The target is the ATP-dependent Clp protease adapter protein ClpS from Escherichia coli.

Target sequence: MGKTNDWLDFDQLAEEKVRDALKPPSMYKVILVNDDYTPMEFVIDVLQKFFSYDVERATQLMLAVHYQGKAICGVFTAEVAETKVAMVNKYARENEHPLLCTLEKA

Starting antibody Fv, with heavy (HC) and light (LC) chains each numbered sequentially: VH: EVQLVQSGAEVKKPGESLKISCKGSGYKSIINIIGWVRQMPGKGLEWMGMIVMIINQERYSPSFQGQVTISADKSITTAYLQWSSLKASDTAMYYCARIILDGNITMIEPWGQGTLVTVSS VL: DIVMTQTPLSSPVTLGQPASISCRSSQSLVRYGGNSILSWLQQRPGQPPRLLIYKVSNRYSGVPDRFSGSGAGTDFTLKISRVEAEDVGVYYCMQDGQEPTTFGGGTKVEIK

Here is the predicted structure of the unmutated complex.
């Protein structure tokens, strides 16, 4: 009776461990949000500097920020998304712009 | 200071092609956005579309998609508006203007002096 | 497309008296941050348009303080506190927050 119960509990723990290891990581959208006066050139600079977009793609995303109110800059793991959000917001405030970068679960 | 100078007035016949220009000077920015506006005789203003010159990307108003071609030559800071086959209904004043999109601060200034296009048989 | 409706179509005004022009949008012009993207243009006879007011109430450089803008959401007003001879022309509201950019039909201000 003790052997059977111990064996069954061990088997269930092994299956849960394997299932958890196969689960894909949670992904997060990193988002730029329109505001009252951040210059369009600064939005483009941010997109190139922190998201490695060329000028064409960065300009298209800047237009989306303006006309649609926000744009998805990329999808990343939680740690990378948090780092990009922190770096972008710090850079914006250092340059005295209200540009807001946020994240949300994808 | 930024200035926009447009090409001179045109008198054309239906079916002819035409390309008019808007030359800018005094830009301080690497991004230059030029809009085109039509004003038919005695009528109001109509947005035709714009071009982001640094990437040579145009965005048309749906009413003008396929009706005109907007283009630019970045090396001489000049935007163009072009018809492959003019109609009498294309008779109008055409303005170019600079567009600023700094967040919710949007500006349309300065304007070019206008190009009068007359299309008649 | 956002339809911009101006009233009146014509506003004859005695010199020195106020004028008031209304612009109504078919959809809210409120953007992120609660501000609306609405501009006013002036077109004097025989001239290109010029920017008077941006972001509802901000006068462009060189625009006299007798011009003021107000409003929110879908209802906007341009006021001229004391009309001068140089104020004769057509006034347009314009939205640029949603593509395509659209203009009001215009209001002609003239001296009676």
């Amino acid at each position: 009776m003790g052997k059977t119960n111990d064996w069954l509990d061990f088997d269930q723990l092994a299956e849960e461990k394997v299932r958890d290891a196969l689960k894909p990581p949670s992904m997060y959208k990193v988002i730029l949000v329109n505001d009252d006066y951040t210059p369009m050139e600064f939005v483009i600079d941010v997109l190139q500097k922190f998201f490695s977009y060329d000028v064409e793609r960065a300009t298209q995303l800047m237009l989306a920020v303006h006309y649609q109110g926000k744009a998805i800059c990329g999808v990343f793991t939680a740690e990378v998304a948090e780092t990009k959000v922190a770096m972008v917001n710090k850079y914006a405030r250092e340059n005295e712009h209200p540009l807001l970068c946020t994240l949300e679960k994808a | 200071e930024v200035q926009l100078v447009q090409s001179g007035a045109e008198v054309k016949k239906p079916g002819e092609s035409l390309k008019i220009s808007c030359k800018g000077s005094g830009y301080k920015s690497i991004i230059n956005i030029i809009g085109w506006v039509r004003q038919m005789p005695g009528k109001g203003l109509e947005w035709m579309g714009m071009i982001v010159m640094i990437i040579n990307q145009e965005r048309y108003s749906p009413s003008f998609q396929g009706q005109v071609t907007i283009s630019a030559d970045k090396s001489i800071t000049t935007a163009y508006l072009q018809w492959s086959s003019l109609k009498a209904s294309d008779t109008a004043m055409y303005y170019c203007a600079r567009i600023i999109l700094d967040g919710n601060i949007t500006m349309i200034e300065p304007w070019g002096q206008g190009t009068l296009v007359t299309v008649s048989s | 497309d956002i339809v911009m409706t101006q009233t009146p179509l014509s506003s004859p005004v005695t010199l020195g008296q106020p004028a008031s022009i209304s612009c109504r949008s078919s959809q809210s012009l409120v953007r992120y941050g609660g501000n609306s993207i609405l501009s006013w243009l002036q077109q004097r006879p025989g001239q290109p348009p010029r920017l008077l007011i941006y972001k509802v109430s901000n006068r462009y450089s060189g625009v006299p303080d007798r011009f003021s803008g107000s409003g929110a959401g879908t209802d906007f007003t341009l006021k001229i506190s004391r009309v001068e001879a140089e104020d004769v022309g057509v006034y347009y509201c314009m939205q640029d927050g949603q593509e395509p950019t659209t203009f009001g039909g215009g209001t002609k201000v003239e001296i009676k």

All structures and changes in binding described here are predicted, not measured.

Does the variant with HC valine 52 to tyrosine and HC aspartate 102 to asparagine bind less or more avidly than the starting sequence?

Prediction: Probably less avidly, so the start remains the parent sequence. HC Tyr52 settles against target Leu63, but in CDR-H3, HC Asn102 gives up the aspartate's contact with target Pro39 and its hydrogen bond to the target's Met40 backbone. Either mutation could be responsible.

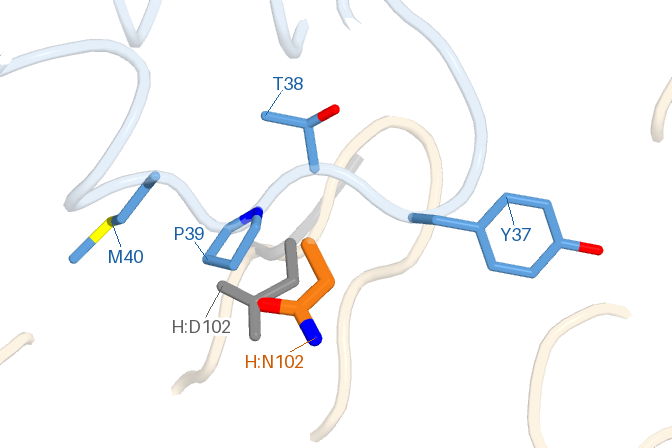
HC aspartate 102 to asparagine beside target Tyr37 through Met40, with the old side chain gray, the new one orange and target residues blue. Each close-up shows one of several predicted models, with close polar atoms joined by dashes; the text goes by what most predictions agree on, which may be fewer bonds.

What verdict would you give HC aspartate 102 to glycine with LC aspartate 96 to valine?

Prediction: Neutral; binding is about flat, and neither is kept. HC Gly102 loses the aspartate's hold on target Pro39 and Met40. LC Val96 preserves a hydrogen bond to target His66, which uses the binder's backbone and so need not depend on an aspartate.

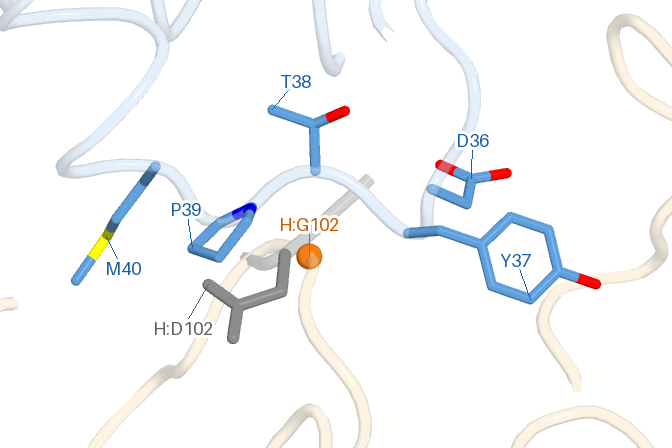
HC aspartate 102 to glycine, near target Asp36 through Met40.

If we swap in HC aspartate 102 to isoleucine and LC glycine 33 to leucine, does the binder hold on any differently?

Prediction: Yes, it holds on far better, and this becomes the parent sequence. HC Ile102 trades target Pro39 and Met40 for the neighbouring Tyr37. In CDR-L1, LC Leu33 reaches target Asp35 and Asp36, where glycine had no lasting contact. Added packing and one less negative charge near these aspartates may both help, though the two mutations cannot be separated.

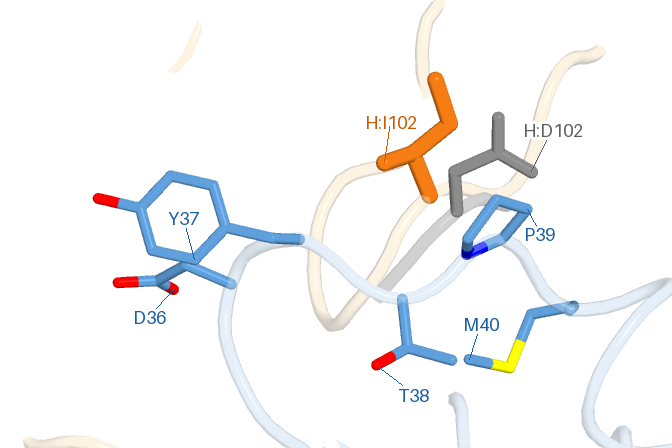
HC aspartate 102 to isoleucine, with target Asp36 through Met40.

Does the variant with HC isoleucine 105 to threonine and LC glutamine 98 to glutamate gain or lose affinity?

Prediction: Neither; affinity is essentially unchanged, and the parent sequence stays. HC residue 105 only grazes target His66 before and after, and LC residue 98 has no stable partner in either form. Both appear peripheral.

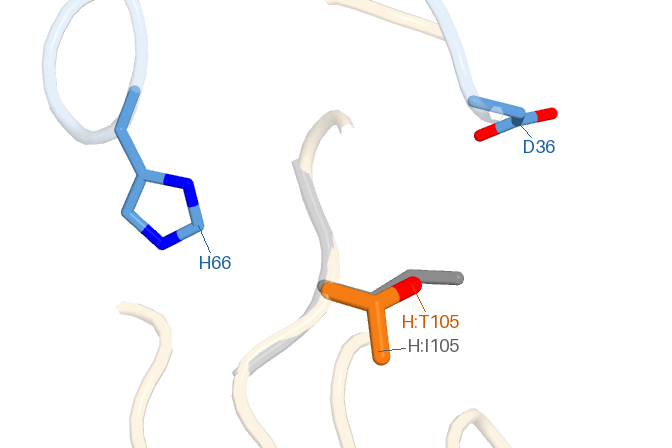
HC isoleucine 105 to threonine, near target Asp36 and His66.

Is the variant with HC isoleucine 31 to leucine and HC isoleucine 102 to alanine a stronger or weaker binder than the parent sequence?

Prediction: Much weaker, and it is dropped. In CDR-H1, HC Leu31 keeps its contacts with target Met40, Glu41 and Ile44 and adds Met62. HC Ala102 only brushes target Tyr37, suggesting that a methyl group cannot replace the isoleucine's packing.

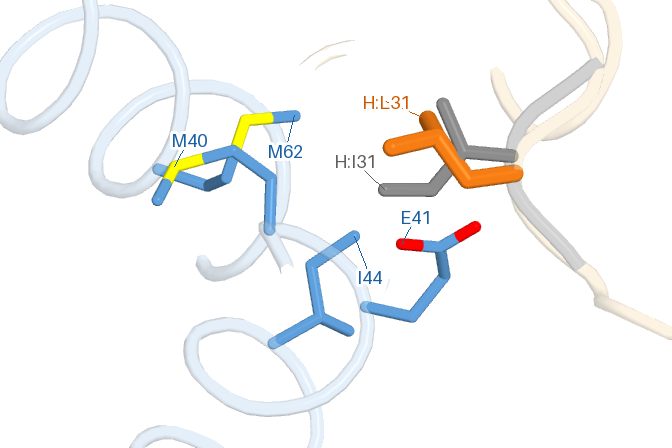
HC isoleucine 31 to leucine, among target Met40, Glu41, Ile44 and Met62.

Which tag fits HC isoleucine 31 to tryptophan with LC aspartate 96 to phenylalanine: better, worse or tie?

Prediction: Worse by a wide margin, so the parent sequence stands. HC Trp31 adds target Val55 to the isoleucine's contacts, and LC Phe96 lies against target His66 and Tyr67, where aspartate hardly reached. However, HC Leu101 loses target Met62, and LC Arg31 loses its hydrogen bond to target His66. The large rings may displace their neighbours.

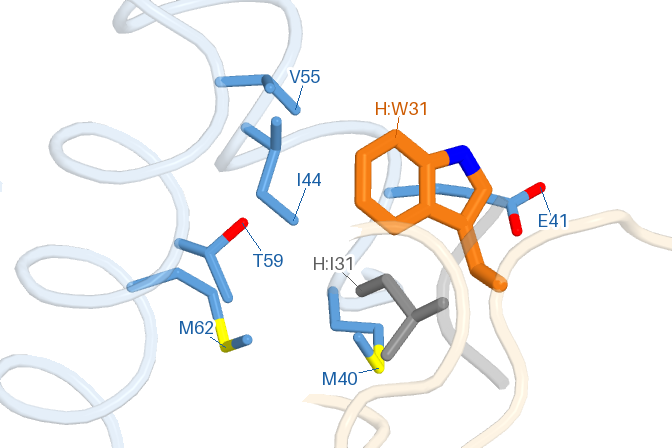
HC isoleucine 31 to tryptophan, with target Met40, Glu41, Ile44 and Val55.

Does the variant with HC isoleucine 31 to leucine and LC leucine 33 to arginine bind less or more avidly?

Prediction: Slightly more avidly, making it the new parent sequence. HC Leu31 again adds target Met62, a good nonpolar match. LC Arg33 keeps the contact with target Asp35 but not Asp36. Since HC Leu31 is tolerated here, the earlier loss more likely came from HC Ala102.

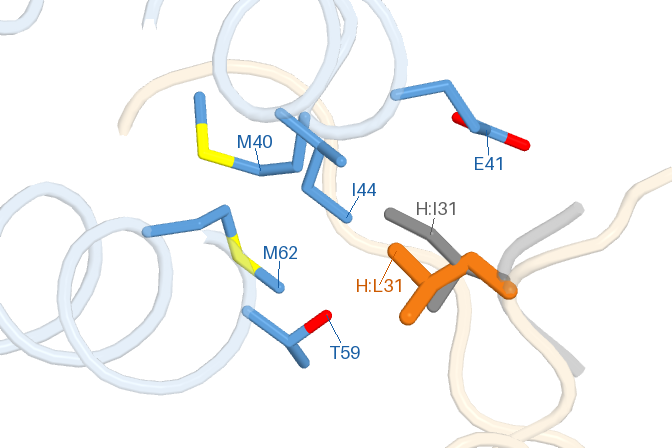
HC isoleucine 31 to leucine, beside target Met40, Ile44, Thr59 and Met62.

What is your verdict on LC arginine 33 to glycine with LC asparagine 35 to aspartate?

Prediction: Neutral; binding hardly moves, and neither is adopted. LC Gly33 lets go of target Asp35, while LC Asp35 replaces a hydrogen bond to target Asp36 with a nearby like charge. Both look unfavourable, so the contacts do not readily explain the tie.

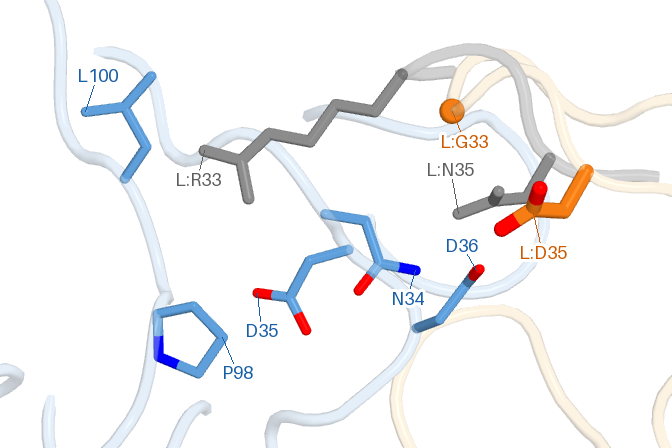
LC arginine 33 to glycine and LC asparagine 35 to aspartate, near target Asn34, Asp35 and Asp36.

If we introduce HC serine 29 to proline and HC leucine 31 to lysine, does the binder's hold change?

Prediction: Yes, it loses hold, and the variant is set aside. HC Pro29 lacks the hydroxyl that lets serine hydrogen-bond to target Glu41. HC Lys31 abandons target Met40, Ile44 and Met62, plausibly because a charged group suits that oily patch poorly.

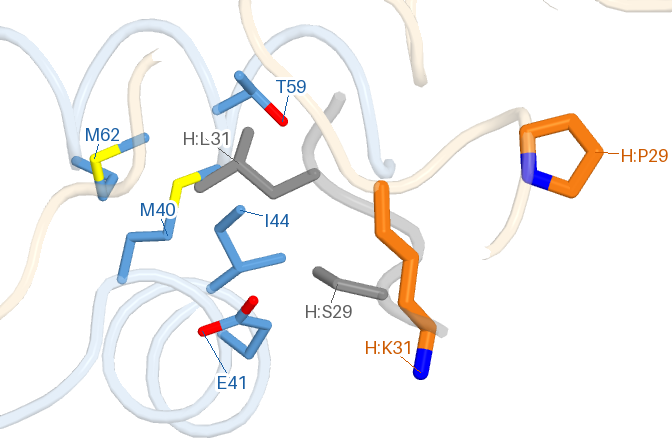
HC leucine 31 to lysine and HC serine 29 to proline, with target Met40, Glu41, Ile44 and Met62.

Is affinity gained or lost with HC glutamine 57 to aspartate and LC arginine 33 to leucine?

Prediction: A little is gained, and both mutations enter the parent sequence. In CDR-H2, HC Asp57 hydrogen-bonds to target Gln60, which glutamine only skimmed; a carboxylate is a good acceptor for that amide. LC Leu33 again covers target Asp36 as well as Asp35. Either could supply the gain.

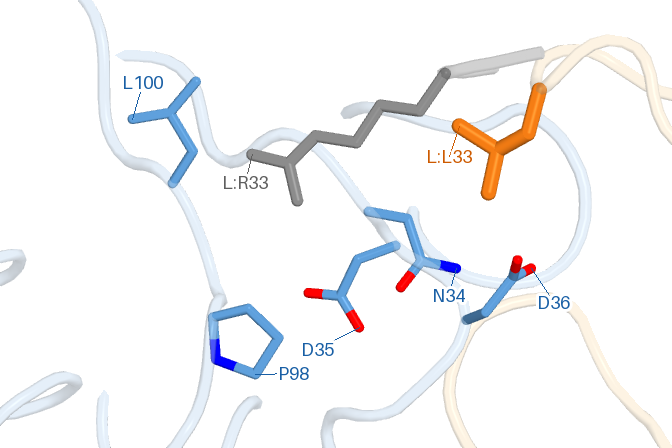
LC arginine 33 to leucine, beside target Asn34, Asp35 and Asp36.

Do HC isoleucine 105 to threonine and LC glycine 97 to tyrosine make a stronger or weaker binder?

Prediction: Neither; it is about on par with the parent sequence, which stays. HC residue 105 still only skims target Asp36 and His66. LC Tyr97, like glycine, scarcely meets target Tyr67, so its ring seems to find little use.

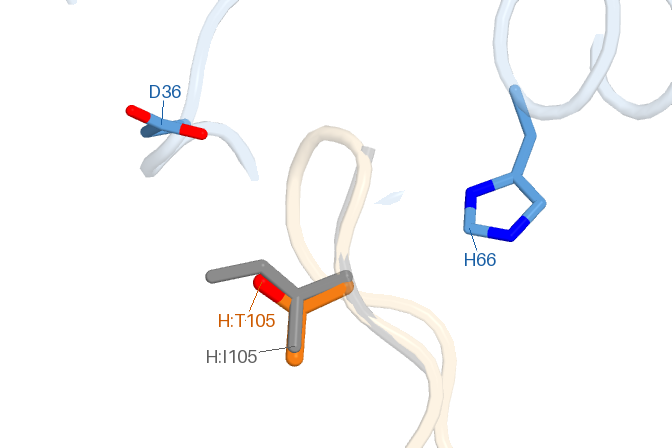
HC isoleucine 105 to threonine, with target Asp36 and His66.

Would you tag LC tyrosine 32 to glutamate with LC aspartate 96 to threonine as better, worse or a tie?

Prediction: A tie, and neither is carried forward. LC Glu32 gives up the tyrosine's packing and its hydrogen bonds to target Asn34 and the His66 backbone. LC residue 96 remains marginal to target Tyr67. The contacts leave it unclear why these losses cost so little.

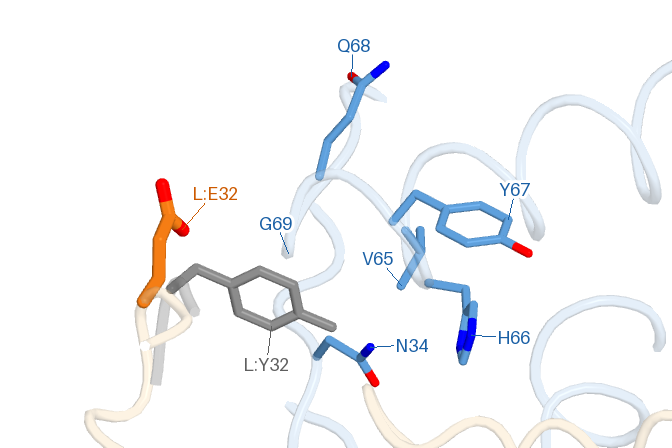
LC tyrosine 32 to glutamate, near target Asn34 and Val65 through Gly69.

Does the variant with HC leucine 101 to serine and LC glutamate 99 to serine bind less or more avidly?

Prediction: Far less avidly, and it is discarded. In the parent sequence, HC Leu101 nestles among target Met40, Met62 and His66, while LC Glu99 rests on target Tyr67. The variant cannot be placed reliably on the target, so its contacts are unknown. Losing the leucine's nonpolar bulk is a plausible cause, though it is not tested alone.

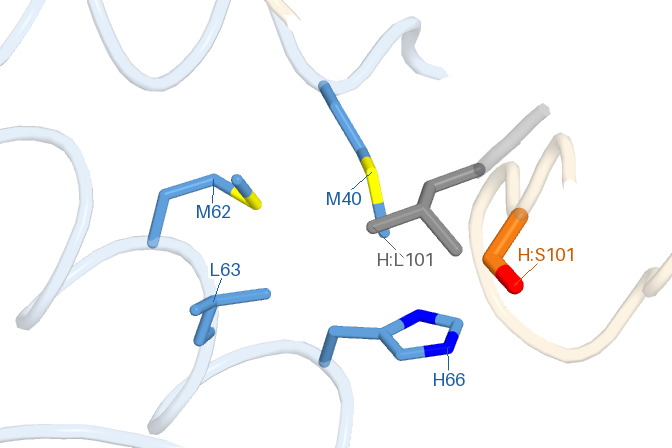
HC leucine 101 to serine, with target Met40, Met62, Leu63 and His66.

How would you judge HC isoleucine 54 to serine with HC threonine 106 to tyrosine?

Prediction: Very unfavourable; binding falls sharply, and the parent sequence is retained. HC Ser54 loses the isoleucine's nonpolar contact with target Val55. HC Tyr106 leans on target His66 without the threonine's hydrogen bond. Either loss may matter.

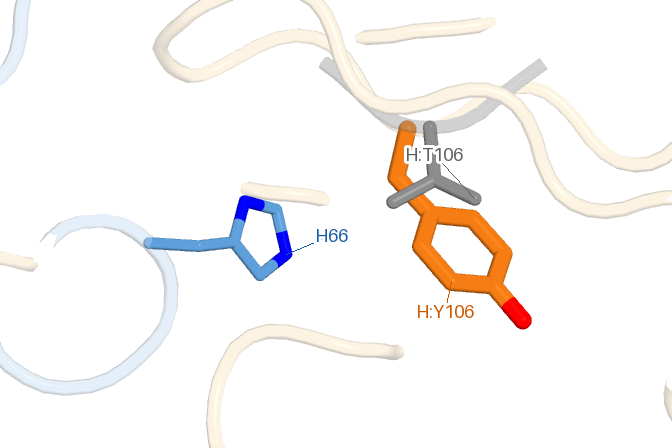
HC threonine 106 to tyrosine, beside target His66.

With HC methionine 50 to leucine and HC asparagine 104 to histidine swapped in, does the binder hold on differently?

Prediction: It probably loses hold, so neither is kept. HC Leu50 loses only a faint contact with target Tyr67. HC His104 preserves the hydrogen bonds to target Asp35 and Asp36 and adds packing against the latter. These contacts offer no clear reason for a decline.

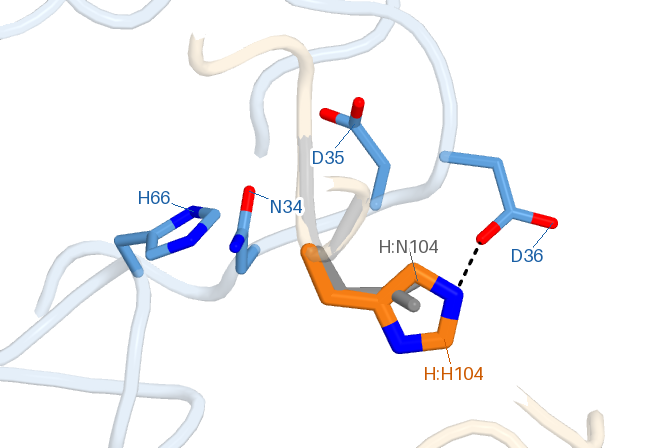
HC asparagine 104 to histidine, among target Asn34, Asp35, Asp36 and His66.

Does the variant with HC threonine 106 to histidine and LC glycine 97 to isoleucine gain or lose affinity?

Prediction: It loses affinity and is not adopted. HC His106 contacts target His66 and Tyr67, but the hydrogen bond moves from the former to the latter. LC Ile97 loses glycine's glancing contact with target Tyr67. Elsewhere, HC Leu31 leaves target Met40 and HC Asp57 loses its bond to target Gln60, suggesting a shifted fit.

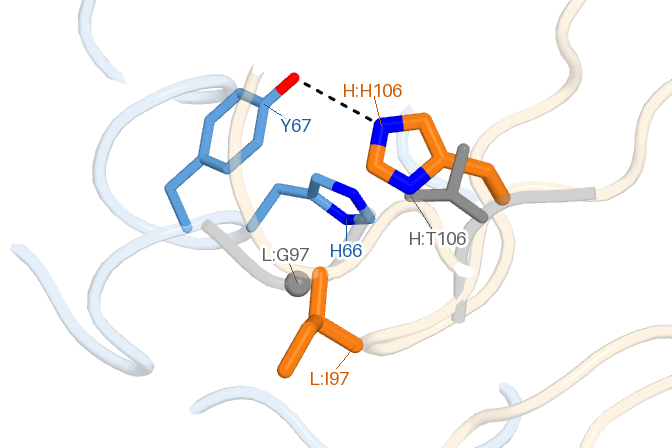
HC threonine 106 to histidine and LC glycine 97 to isoleucine, near target His66 and Tyr67.

Is the binder stronger or weaker with HC isoleucine 105 to threonine and LC tyrosine 32 to aspartate?

Prediction: Much weaker, so the parent sequence stays. HC Thr105 remains peripheral and has twice been tolerated, which points to LC Asp32. The tyrosine's bonds to target Asn34 and His66 vanish, as does the salt bridge from LC Lys55 to target Asp36. Glutamate at LC 32 was tolerated, however, so neither ring loss nor negative charge alone explains the drop.

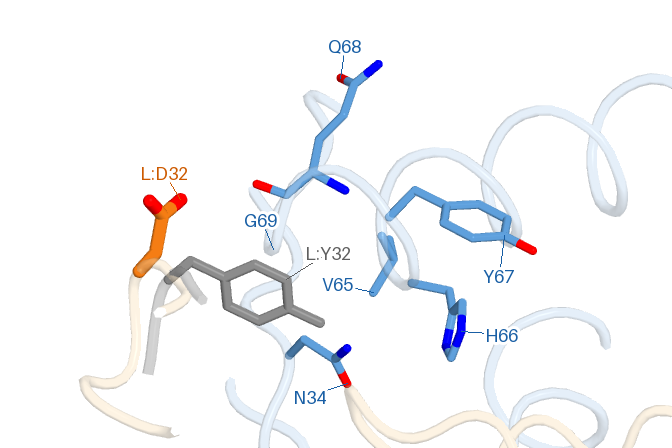
LC tyrosine 32 to aspartate, with target Asn34 and Val65 through Gly69.

Better, worse or tie: which describes HC leucine 101 to tryptophan with LC leucine 33 to threonine?

Prediction: Tie, leaving the parent sequence in place. HC Trp101 keeps the leucine's contacts, extends to target Leu63 and Tyr67, and hydrogen-bonds to target His66. LC Thr33 retains its packing and adds a hydrogen bond to target Asp36. Bonds lost by HC Asp57 and HC Thr106 may offset these additions.

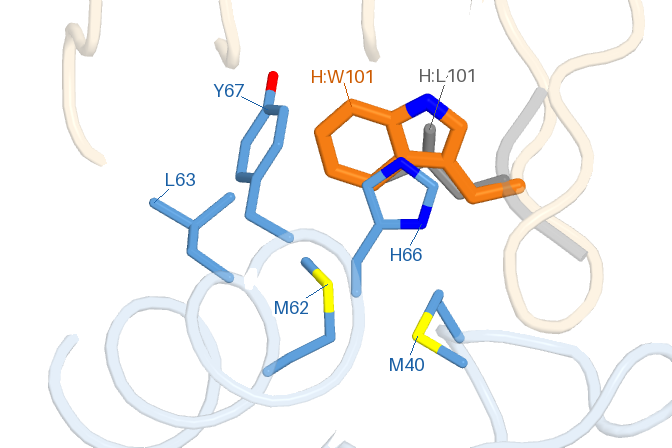
HC leucine 101 to tryptophan, among target Met40, Met62, Leu63, His66 and Tyr67.

The best design overall carries HC isoleucine 31 to leucine, HC glutamine 57 to aspartate, HC aspartate 102 to isoleucine and LC glycine 33 to leucine. It is predicted to bind far better than the start, with a confidently modelled interface.

Final sequence: VH: EVQLVQSGAEVKKPGESLKISCKGSGYKSILNIIGWVRQMPGKGLEWMGMIVMIINDERYSPSFQGQVTISADKSITTAYLQWSSLKASDTAMYYCARIILIGNITMIEPWGQGTLVTVSS VL: DIVMTQTPLSSPVTLGQPASISCRSSQSLVRYLGNSILSWLQQRPGQPPRLLIYKVSNRYSGVPDRFSGSGAGTDFTLKISRVEAEDVGVYYCMQDGQEPTTFGGGTKVEIK

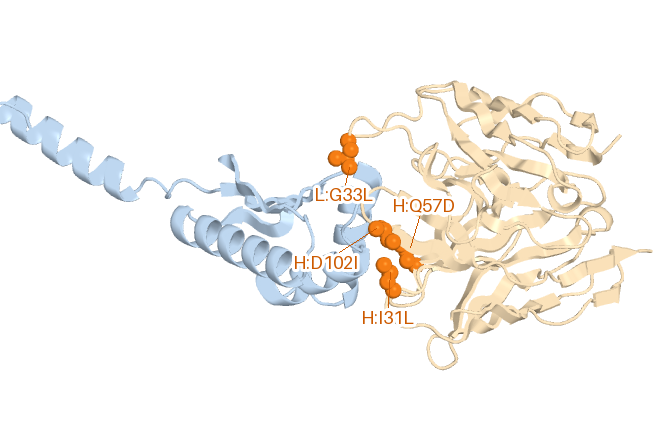
The final complex, with the target pale blue, the binder pale orange and side chains that differ from the start as orange spheres.

Because mutations come in pairs, each position's preference is an inference. The predictions favour substantial nonpolar side chains against target Met40 and Met62: leucine or isoleucine at HC 31, and leucine or tryptophan at HC 101. The largest gain pairs isoleucine at HC 102, against target Tyr37, with leucine at LC 33, although the latter position tolerates variety.

Around this core, they favour keeping HC Ile54 on target Val55, along with small hydrogen-bonding residues: HC Ser29 for target Glu41, HC Thr106 for target His66 and perhaps HC Asp57 for target Gln60. HC Gly103, HC Asn104, LC Tyr32 and LC Lys55 supply polar partners for the target's loop from Asn34 to Thr38.

The predictions disfavour variants with lysine or tryptophan at HC 31, serine at HC 101, alanine at HC 102, aromatic rings at HC 106 or aspartate at LC 32. Extra contacts alone do not improve predicted binding, so prefer side chains that fit while leaving their neighbours' interactions intact.